# Reshaping a minibinder for an immunity protein 63 domain

The starting design is a 77-residue minibinder that rests its second and third helices, along with its N-terminal loop, against an immunity protein 63 domain-containing protein from Cellulomonadaceae. All structures and binding outcomes here are computed, and none is backed by experiment.

Target sequence, possibly one domain of the protein: MTRHDPTPVDARLASKVVRRVGRRLTGRERDGVRVAMVFHYGAVTLDPKHLVVWLLLDGRPSDELPEWLAVTPTLLPSLRPESVDYEWLLALRTEICDAFRDAGWPDPDGVDVLVDSAERVKAHGGWNYFR

Starting design: RRRKLKLTRKQRRAVRREQRRARRRFERFARKHGLDPSSPEYRDALERLEDEIAVEKGEPLGDRHIEIIVRRAALDQ

Modelled complex:
């Protein structure tokens, strides 16, 4: 959570899109791993390219879930963790990018999507974990 | 395409001070993770760092946040 001046239209649009796609993705499950929460941050007030969308996962112990993992089709297969179905994560990213595209976001395919464990975040201070 | 942020003179000074401090930490993480200072990815990452600080009116970013900005940029390099 951040303390800001009143947000421009772009910041409000990002919040609307993330809430809408987040409702669709929350609860989604693969191989015992579940999407627990979807949120965003970034200095989108200054530039839409700064948008970061987070997927927090649960359903397994936090040491079996990714830590600050980038979800991008360009990540070399050798760098992809085996602890989670990375192709499933890429499909979730596609839904996020499509939601931003449908809303008219600039460069929707360039949206940064990152993944971590919900329990790890909670254990390390909740929102302060991202500060 | 970039937007201007309304800041008071006092806020601008605080932002600049924190951006300088964060840049030193950013430079250490860039070396750690092999982000080349001459690359466009380095320049873009530094801009993201500075903008995050400006939006928060000079509130410091934690090391974890700075390091991830760097690691993300290094992946694109």
């Amino acid at each position: 959570m951040t303390r800001h001046d009143p947000t421009p239209v772009d910041a409000r649009l990002a919040s609307k899109v993330v809430r809408r796609v987040g409702r669709r993705l929350t609860g989604r499950e693969r191989d015992g791993v579940r999407v627990a929460m979807v949120f965003h941050y970034g200095a989108v007030t200054l530039d839409p390219k700064h948008l970061v969308v987070w997927l927090l996962l649960d359903g397994r112990p936090s040491d079996e879930l990714p830590e600050w993992l980038a979800v991008t089709p360009t990540l070399l297969p050798s760098l992809r963790p085996e602890s989670v179905d990375y192709e499933w994560l890429l499909a979730l990213r596609t839904e996020i990018c499509d939601a931003f595209r449908d809303a008219g976001w600039p460069d929707p395919d360039g949206v940064d999507v990152l993944v971590d464990s919900a329990e790890r975040v909670k254990a390390h201070g909740g929102w302060n974990y991202f500060r | 395409r970039r937007r201007k942020l309304k800041l008071t003179r006092k806020q601008r000074r605080a932002v600049r001070r924190e951006q300088r401090r964060a840049r030193r930490r950013f430079e250490r993480f860039a070396r750690k993770h092999g982000l080349d200072p001459s690359s466009p990815e380095y320049r873009d990452a530094l801009e993201r760092l500075e903008d995050e600080i400006a939006v928060e009116k000079g509130e410091p970013l934690g090391d974890r946040h700075i390091e991830i900005i760097v690691r993300r940029a290094a992946l694109d390099q």

The binder's opening loop runs past target L46 and D47. On helix 2, R48, D51, E52 and V55 meet the target stretch from G42 to H50. Helix 3 covers target Y41, W68 and Y129, while binder arginines form salt bridges with target E67 and D112.

Each trial makes substitutions in the working design, meaning the best binder design so far.

## Trial 1

Q: True or false: the K6Q, D51Y, R72K variant is predicted to bind less tightly than the starting design.

A: True, far less tightly, so the starting design stays. Loop residue K6 has no steady partner, but D51 on helix 2 hydrogen-bonds to target H50, and R72 on helix 3 pairs with target D112. Disturbing either link could be costly, though the variant cannot be placed reliably enough to tell.

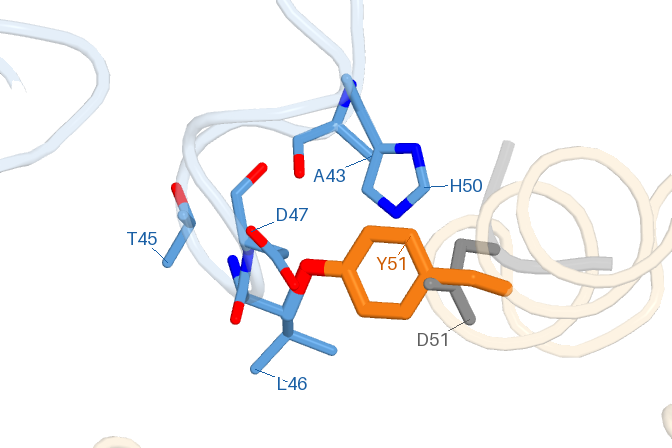
D51Y, with the old side chain gray, the new one orange, and target residues including L46 and H50 blue. Dashes in these pictures mark polar contacts in a single prediction; the description keeps to bonds found in a majority of the models.

## Trial 2

Q: Describe the change in predicted affinity resulting from E52K, R64K and I68M.

A: Predicted affinity falls, and the set is dropped. E52 on helix 2 hydrogen-bonds to the target's A43 backbone. On helix 3, R64 pairs with target E67 and joins I68 against target W68. The variant's placement is uncertain, so the charge reversal at 52 is only one possible cause.

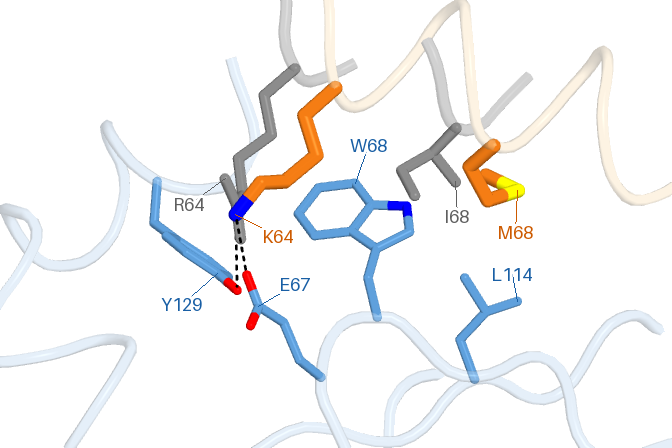
R64K and I68M beside target E67, W68, L114 and Y129.

## Trial 3

Q: How does the K4F, K6Y, R64I variant compare with the working design in predicted affinity?

A: It falls far short and is discarded. The two loop lysines hardly engage the target. Isoleucine cannot reproduce R64's salt bridge to target E67 or its hydrogen bond to Y129, a plausible cost, although no dependable model shows the new contacts.

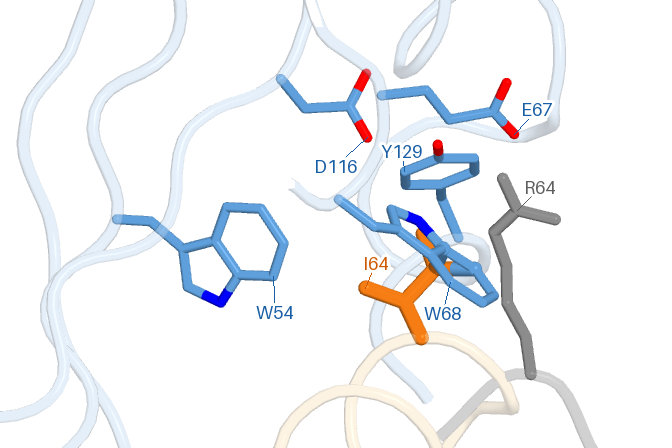
R64I near target W54, E67, W68 and Y129.

## Trial 4

Q: Is V55E predicted to strengthen or weaken binding?

A: It is predicted to weaken binding greatly, so valine stays. V55 on helix 2 lies against the nonpolar target residues A43 and L46. In this version of the binder, a charge there may be hard to accommodate, but the glutamate's position is unresolved.

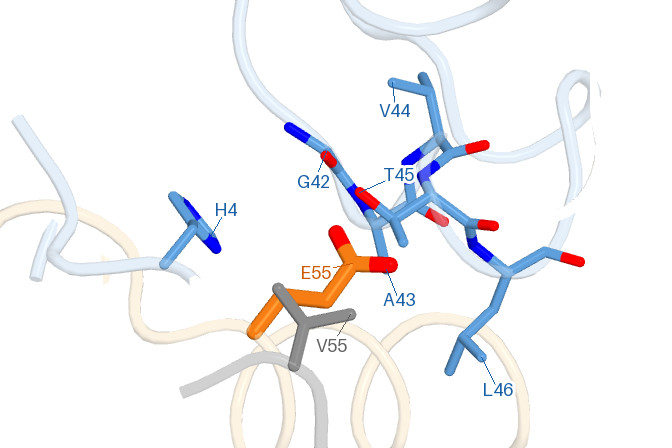
V55E laid onto the earlier design's pose, near target A43, T45 and L46.

## Trial 5

Q: True or false: the D51Y, E52R, E59A variant is expected to bind less tightly than the working design.

A: True, by a wide margin, and nothing is kept. D51 and E52 hydrogen-bond to target H50 and the A43 backbone respectively, while loop residue E59 only grazes target R131. Bulkier replacements may unseat helix 2, though no trustworthy arrangement emerges to check this.

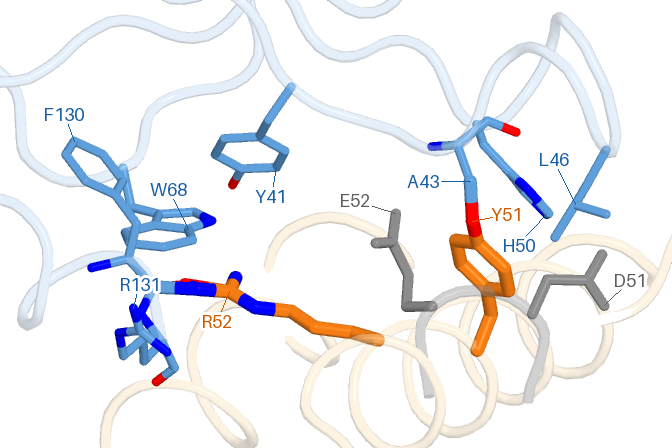
D51Y and E52R among target Y41, A43, L46 and H50.

## Trial 6

Q: Describe what R48N, E56T and E59D do to predicted affinity.

A: It drops sharply, leaving the working design unchanged. R48 lies against target H50, hydrogen-bonds to the nearby backbone and pairs with D112. Binder E56, on helix 2, and E59 make little contact. Short, neutral asparagine cannot keep that salt bridge, making it a reasonable suspect, but the new interface is uncertain.

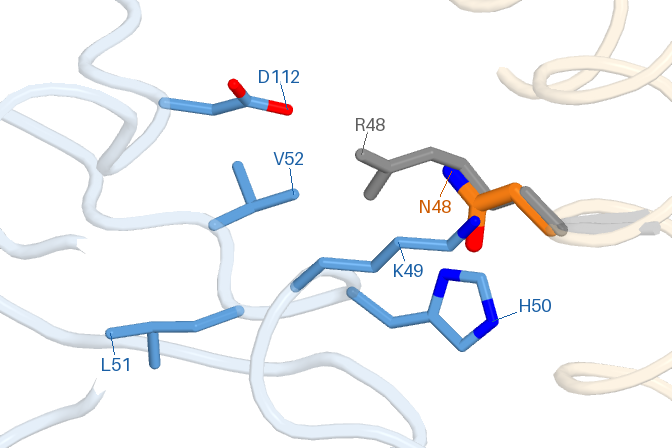
R48N with target K49, H50 and D112.

## Trial 7

Q: How does the I68H variant measure up to the working design in modelled affinity?

A: It outperforms it and becomes the working design. Histidine keeps isoleucine's contact with target W68, reaches L114 and hydrogen-bonds to D112. A polar ring seems useful here, between aromatic and acidic neighbours, even though binder E47 loses its salt bridge to target K49.

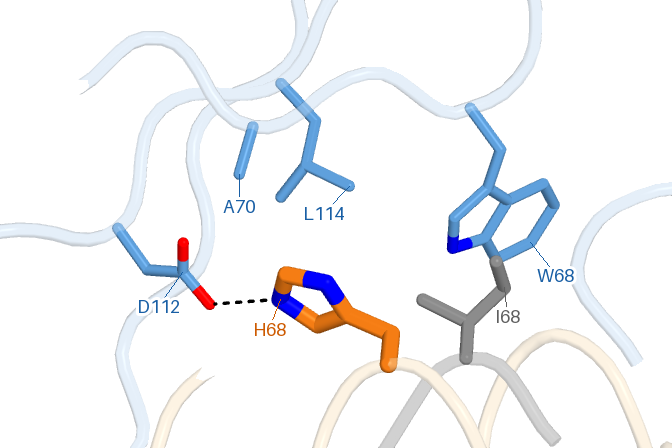
I68H beside target W68, A70, D112 and L114.

## Trial 8

Q: Are V55E, H65F and H68I together predicted to strengthen or weaken binding?

A: They are predicted to weaken it severely and are set aside. The set puts a charge where V55 meets target A43 and L46, replaces the helix 3 histidine touching target Y41, and removes the group that bonds to target D112. Without a credible bound structure, the effects cannot be separated.

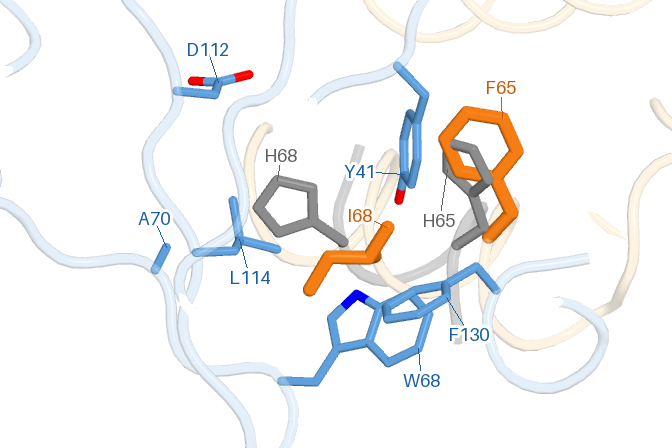
H68I and H65F near target Y41, W68, D112 and F130.

## Trial 9

Q: True or false: the E41A, V55E, H65F variant is predicted to bind less tightly than the working design.

A: False; it is predicted to bind more tightly, and all three substitutions carry forward. E55 gives up valine's contact with target L46 but hydrogen-bonds to the side chain and backbone of T45. F65 extends beyond target Y41 to V52 and W68, a patch suited to a nonpolar ring.

Binder position 41, on helix 2, has no steady contact before or after. Since V55E alone fares badly in trial 4, its effect appears to depend on the surrounding sequence.

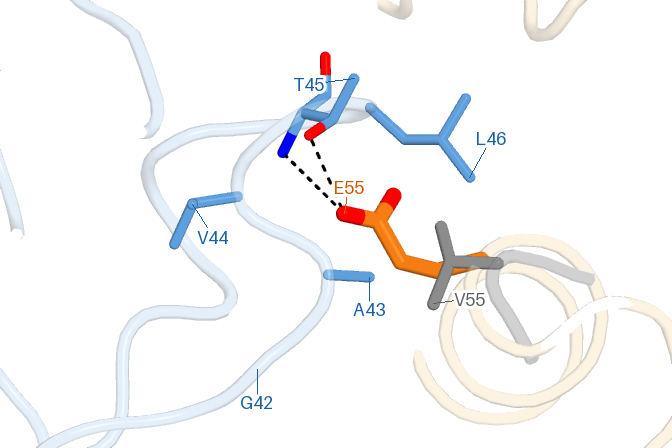
V55E alongside target A43, T45 and L46.

## Trial 10

Q: Describe the change in predicted affinity with P37R, E50L and H68I.

A: It falls steeply, so none is adopted. I68 still touches target W68 but loses L114 and the hydrogen bond to D112. Binder R64 also loses its salt bridge to target E67, while gaining a bond to the Y129 backbone. Binder positions 37 (loop) and 50 (helix 2) have no steady target contact in either form, so any effect of theirs is presumably indirect.

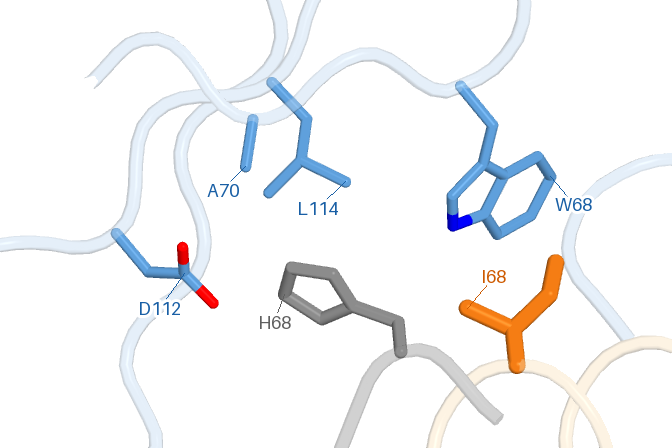
H68I with target W68, A70, D112 and L114.

## Trial 11

Q: Where does the D51F, E55D, E59M variant stand against the working design in predicted affinity?

A: Far below it, and the set is rejected. F51 touches target A43 and L46 but loses the hydrogen bond to H50. The shorter D55 holds no steady contact, and M59, like E59, only brushes target R131. The binder shifts, and its R3 and L5 let go of target L46. The lost helix 2 hydrogen bonds may have helped hold it in register.

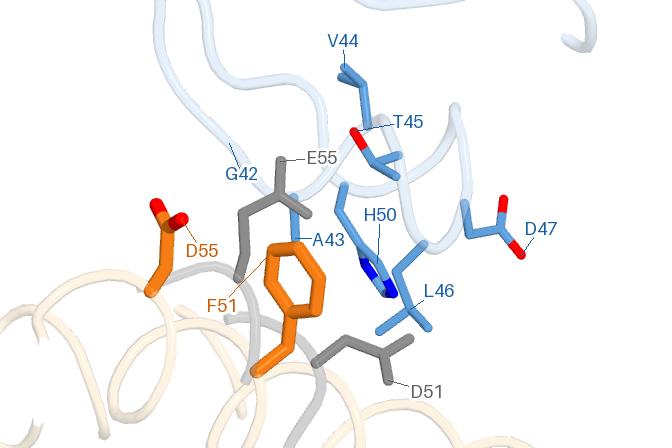
D51F and E55D near target A43, T45, L46 and H50.

## Trial 12

Q: Is H68I alone predicted to strengthen or weaken binding?

A: Neither; predicted binding stays about the same, and H68 remains. Isoleucine keeps target W68 and trades L114 and D112 for W54, while binder E47 regains its salt bridge to target K49, perhaps compensating.

This points to P37R, E50L or both in trial 10's decline. The variant also differs from the much poorer one in trial 8 only by E41A, an effect that direct contacts do not explain.

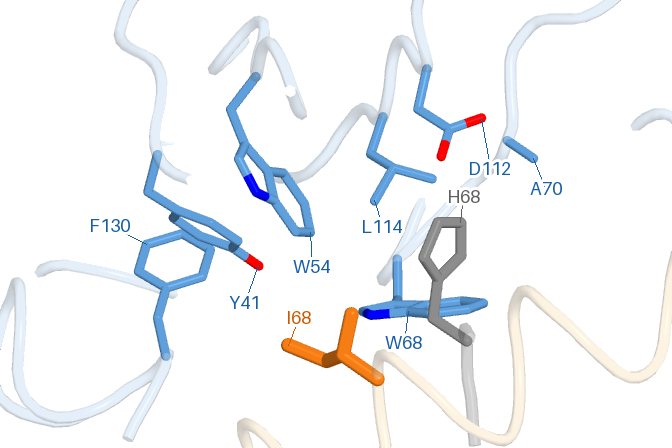
H68I among target W54, W68, D112 and L114.

## Trial 13

Q: True or false: the R48K, E52Q, H68R variant is modelled as binding less tightly than the working design.

A: False; modelled binding is tighter, and this becomes the working design. K48 preserves the salt bridge to target D112. Q52 keeps the bond to the target's A43 backbone and now touches Y41. R68 stays against target W68, exchanging the L114 and D112 contacts for a salt bridge with E67.

Binder E56 also gains links to target Y41 and R131, while binder E55 loses some contact with target T45. The new charge pairs may help, but no single substitution can be credited.

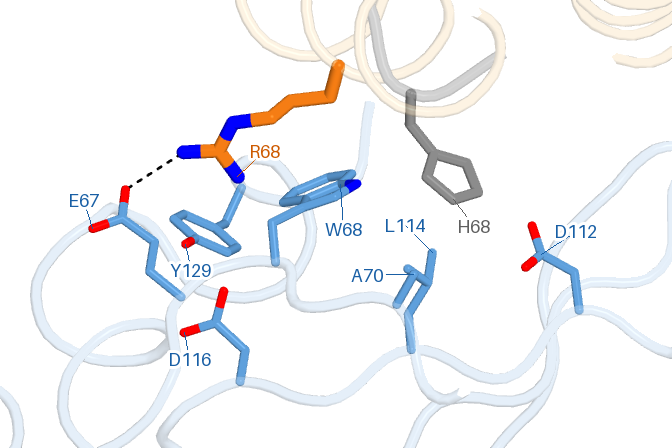
H68R beside target E67, W68, D112 and L114.

## Trial 14

Q: Describe how predicted affinity responds to L61S, R68F and R72Y.

A: It drops a long way, and the working design stands. F68 and Y72 still meet target W68 and A70, but the salt bridges to E67 and D112 disappear. In the binder's loop, S61 scarcely reaches target R131, where leucine rests against it. The binder shifts, suggesting that the aromatic rings do not make up for these combined losses.

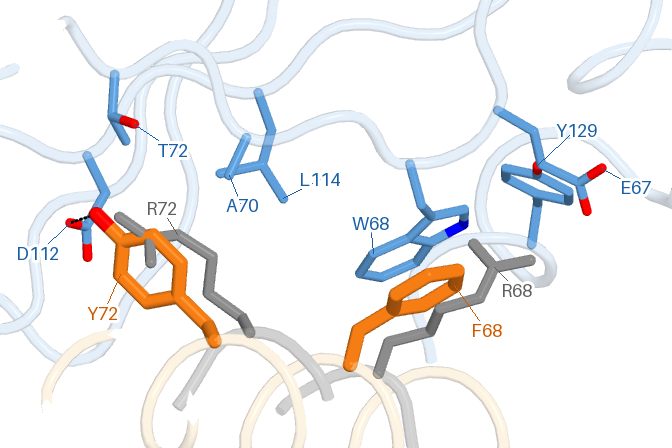
R68F and R72Y with target E67, W68, A70 and D112.

## Trial 15

Q: How does the L5R, D51L, R64S variant compare with the working design in expected affinity?

A: It falls far short and is not kept. Binder L5, in the opening loop, leans on target L46, while D51 bonds to target H50 and R64 pairs with target E67. Each replacement changes the chemistry behind one of those contacts, so all may contribute, though the variant has no reliable docked position.

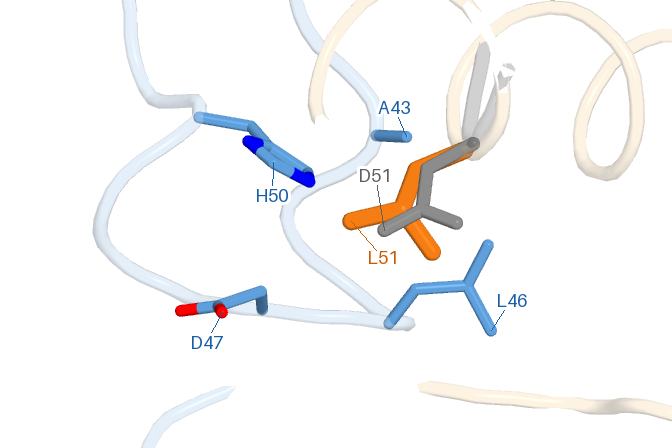
D51L laid onto the earlier design's pose, near target A43, L46, D47 and H50.

## Trial 16

Q: Is Q52V predicted to strengthen or weaken binding?

A: It is predicted to weaken it, so Q52 stays. Glutamine lies against target Y41 and G42 and hydrogen-bonds to the A43 backbone, whereas valine only skims Y41 and A43. Lost reach and hydrogen bonding probably explain the decline, despite new contacts from binder E55 to target V44 and T45.

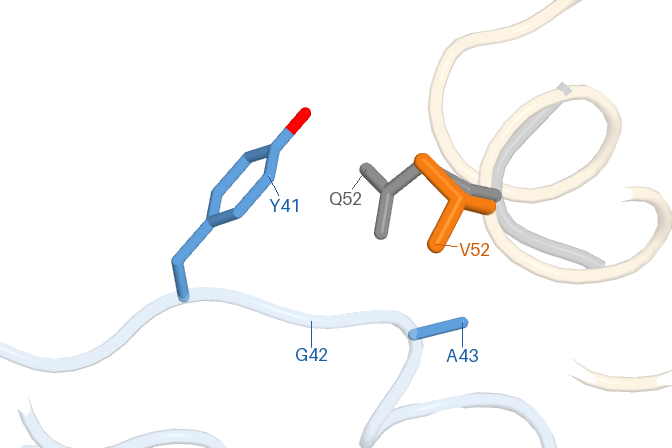
Q52V beside target Y41, G42 and A43.

## What this target wants from a binder

The best design overall comes from trial 13 and carries E41A, R48K, E52Q, V55E, H65F and I68R relative to the start. Its predicted binding is far better than the starting design's, and its interface is modelled with confidence.

Final design: RRRKLKLTRKQRRAVRREQRRARRRFERFARKHGLDPSSPAYRDALEKLEDQIAEEKGEPLGDRFIERIVRRAALDQ

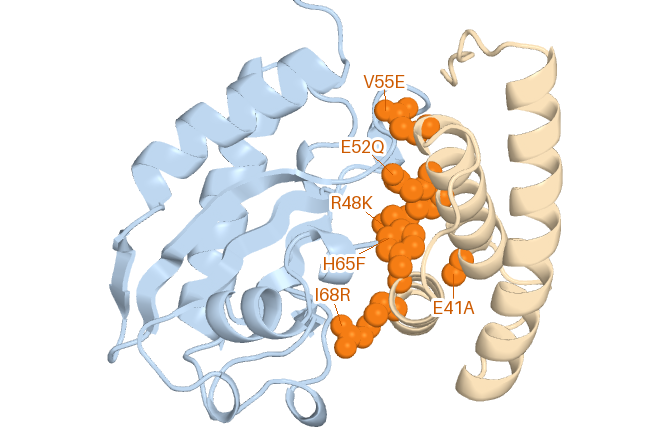
The final complex, with the target pale blue, the binder pale orange, and side chains that differ from the start as orange spheres.

On helix 2, the predictions favor a positive residue at 48 for target D112, aspartate at 51 for target H50, and a long polar side chain at 52 for the target's A43 backbone. Binder E56 adds links to target Y41 and R131. Glutamate at 55 depends on context and fares well only alongside E41A and H65F.

On helix 3, they favor phenylalanine at 65 against target Y41, with arginines at 64, 68 and 72 facing the target's acidic E67 and D112. In the loops, leucines at 5 and 61 rest on target L46 and R131, supported by backbone hydrogen bonds from binder R3 and G62.

The predictions disfavor valine at 52. They also disfavor sets that put hydrophobic or aromatic residues at 51, place a positive charge at 52, or remove one from 48, 64 or 72, although those substitutions are never tested alone.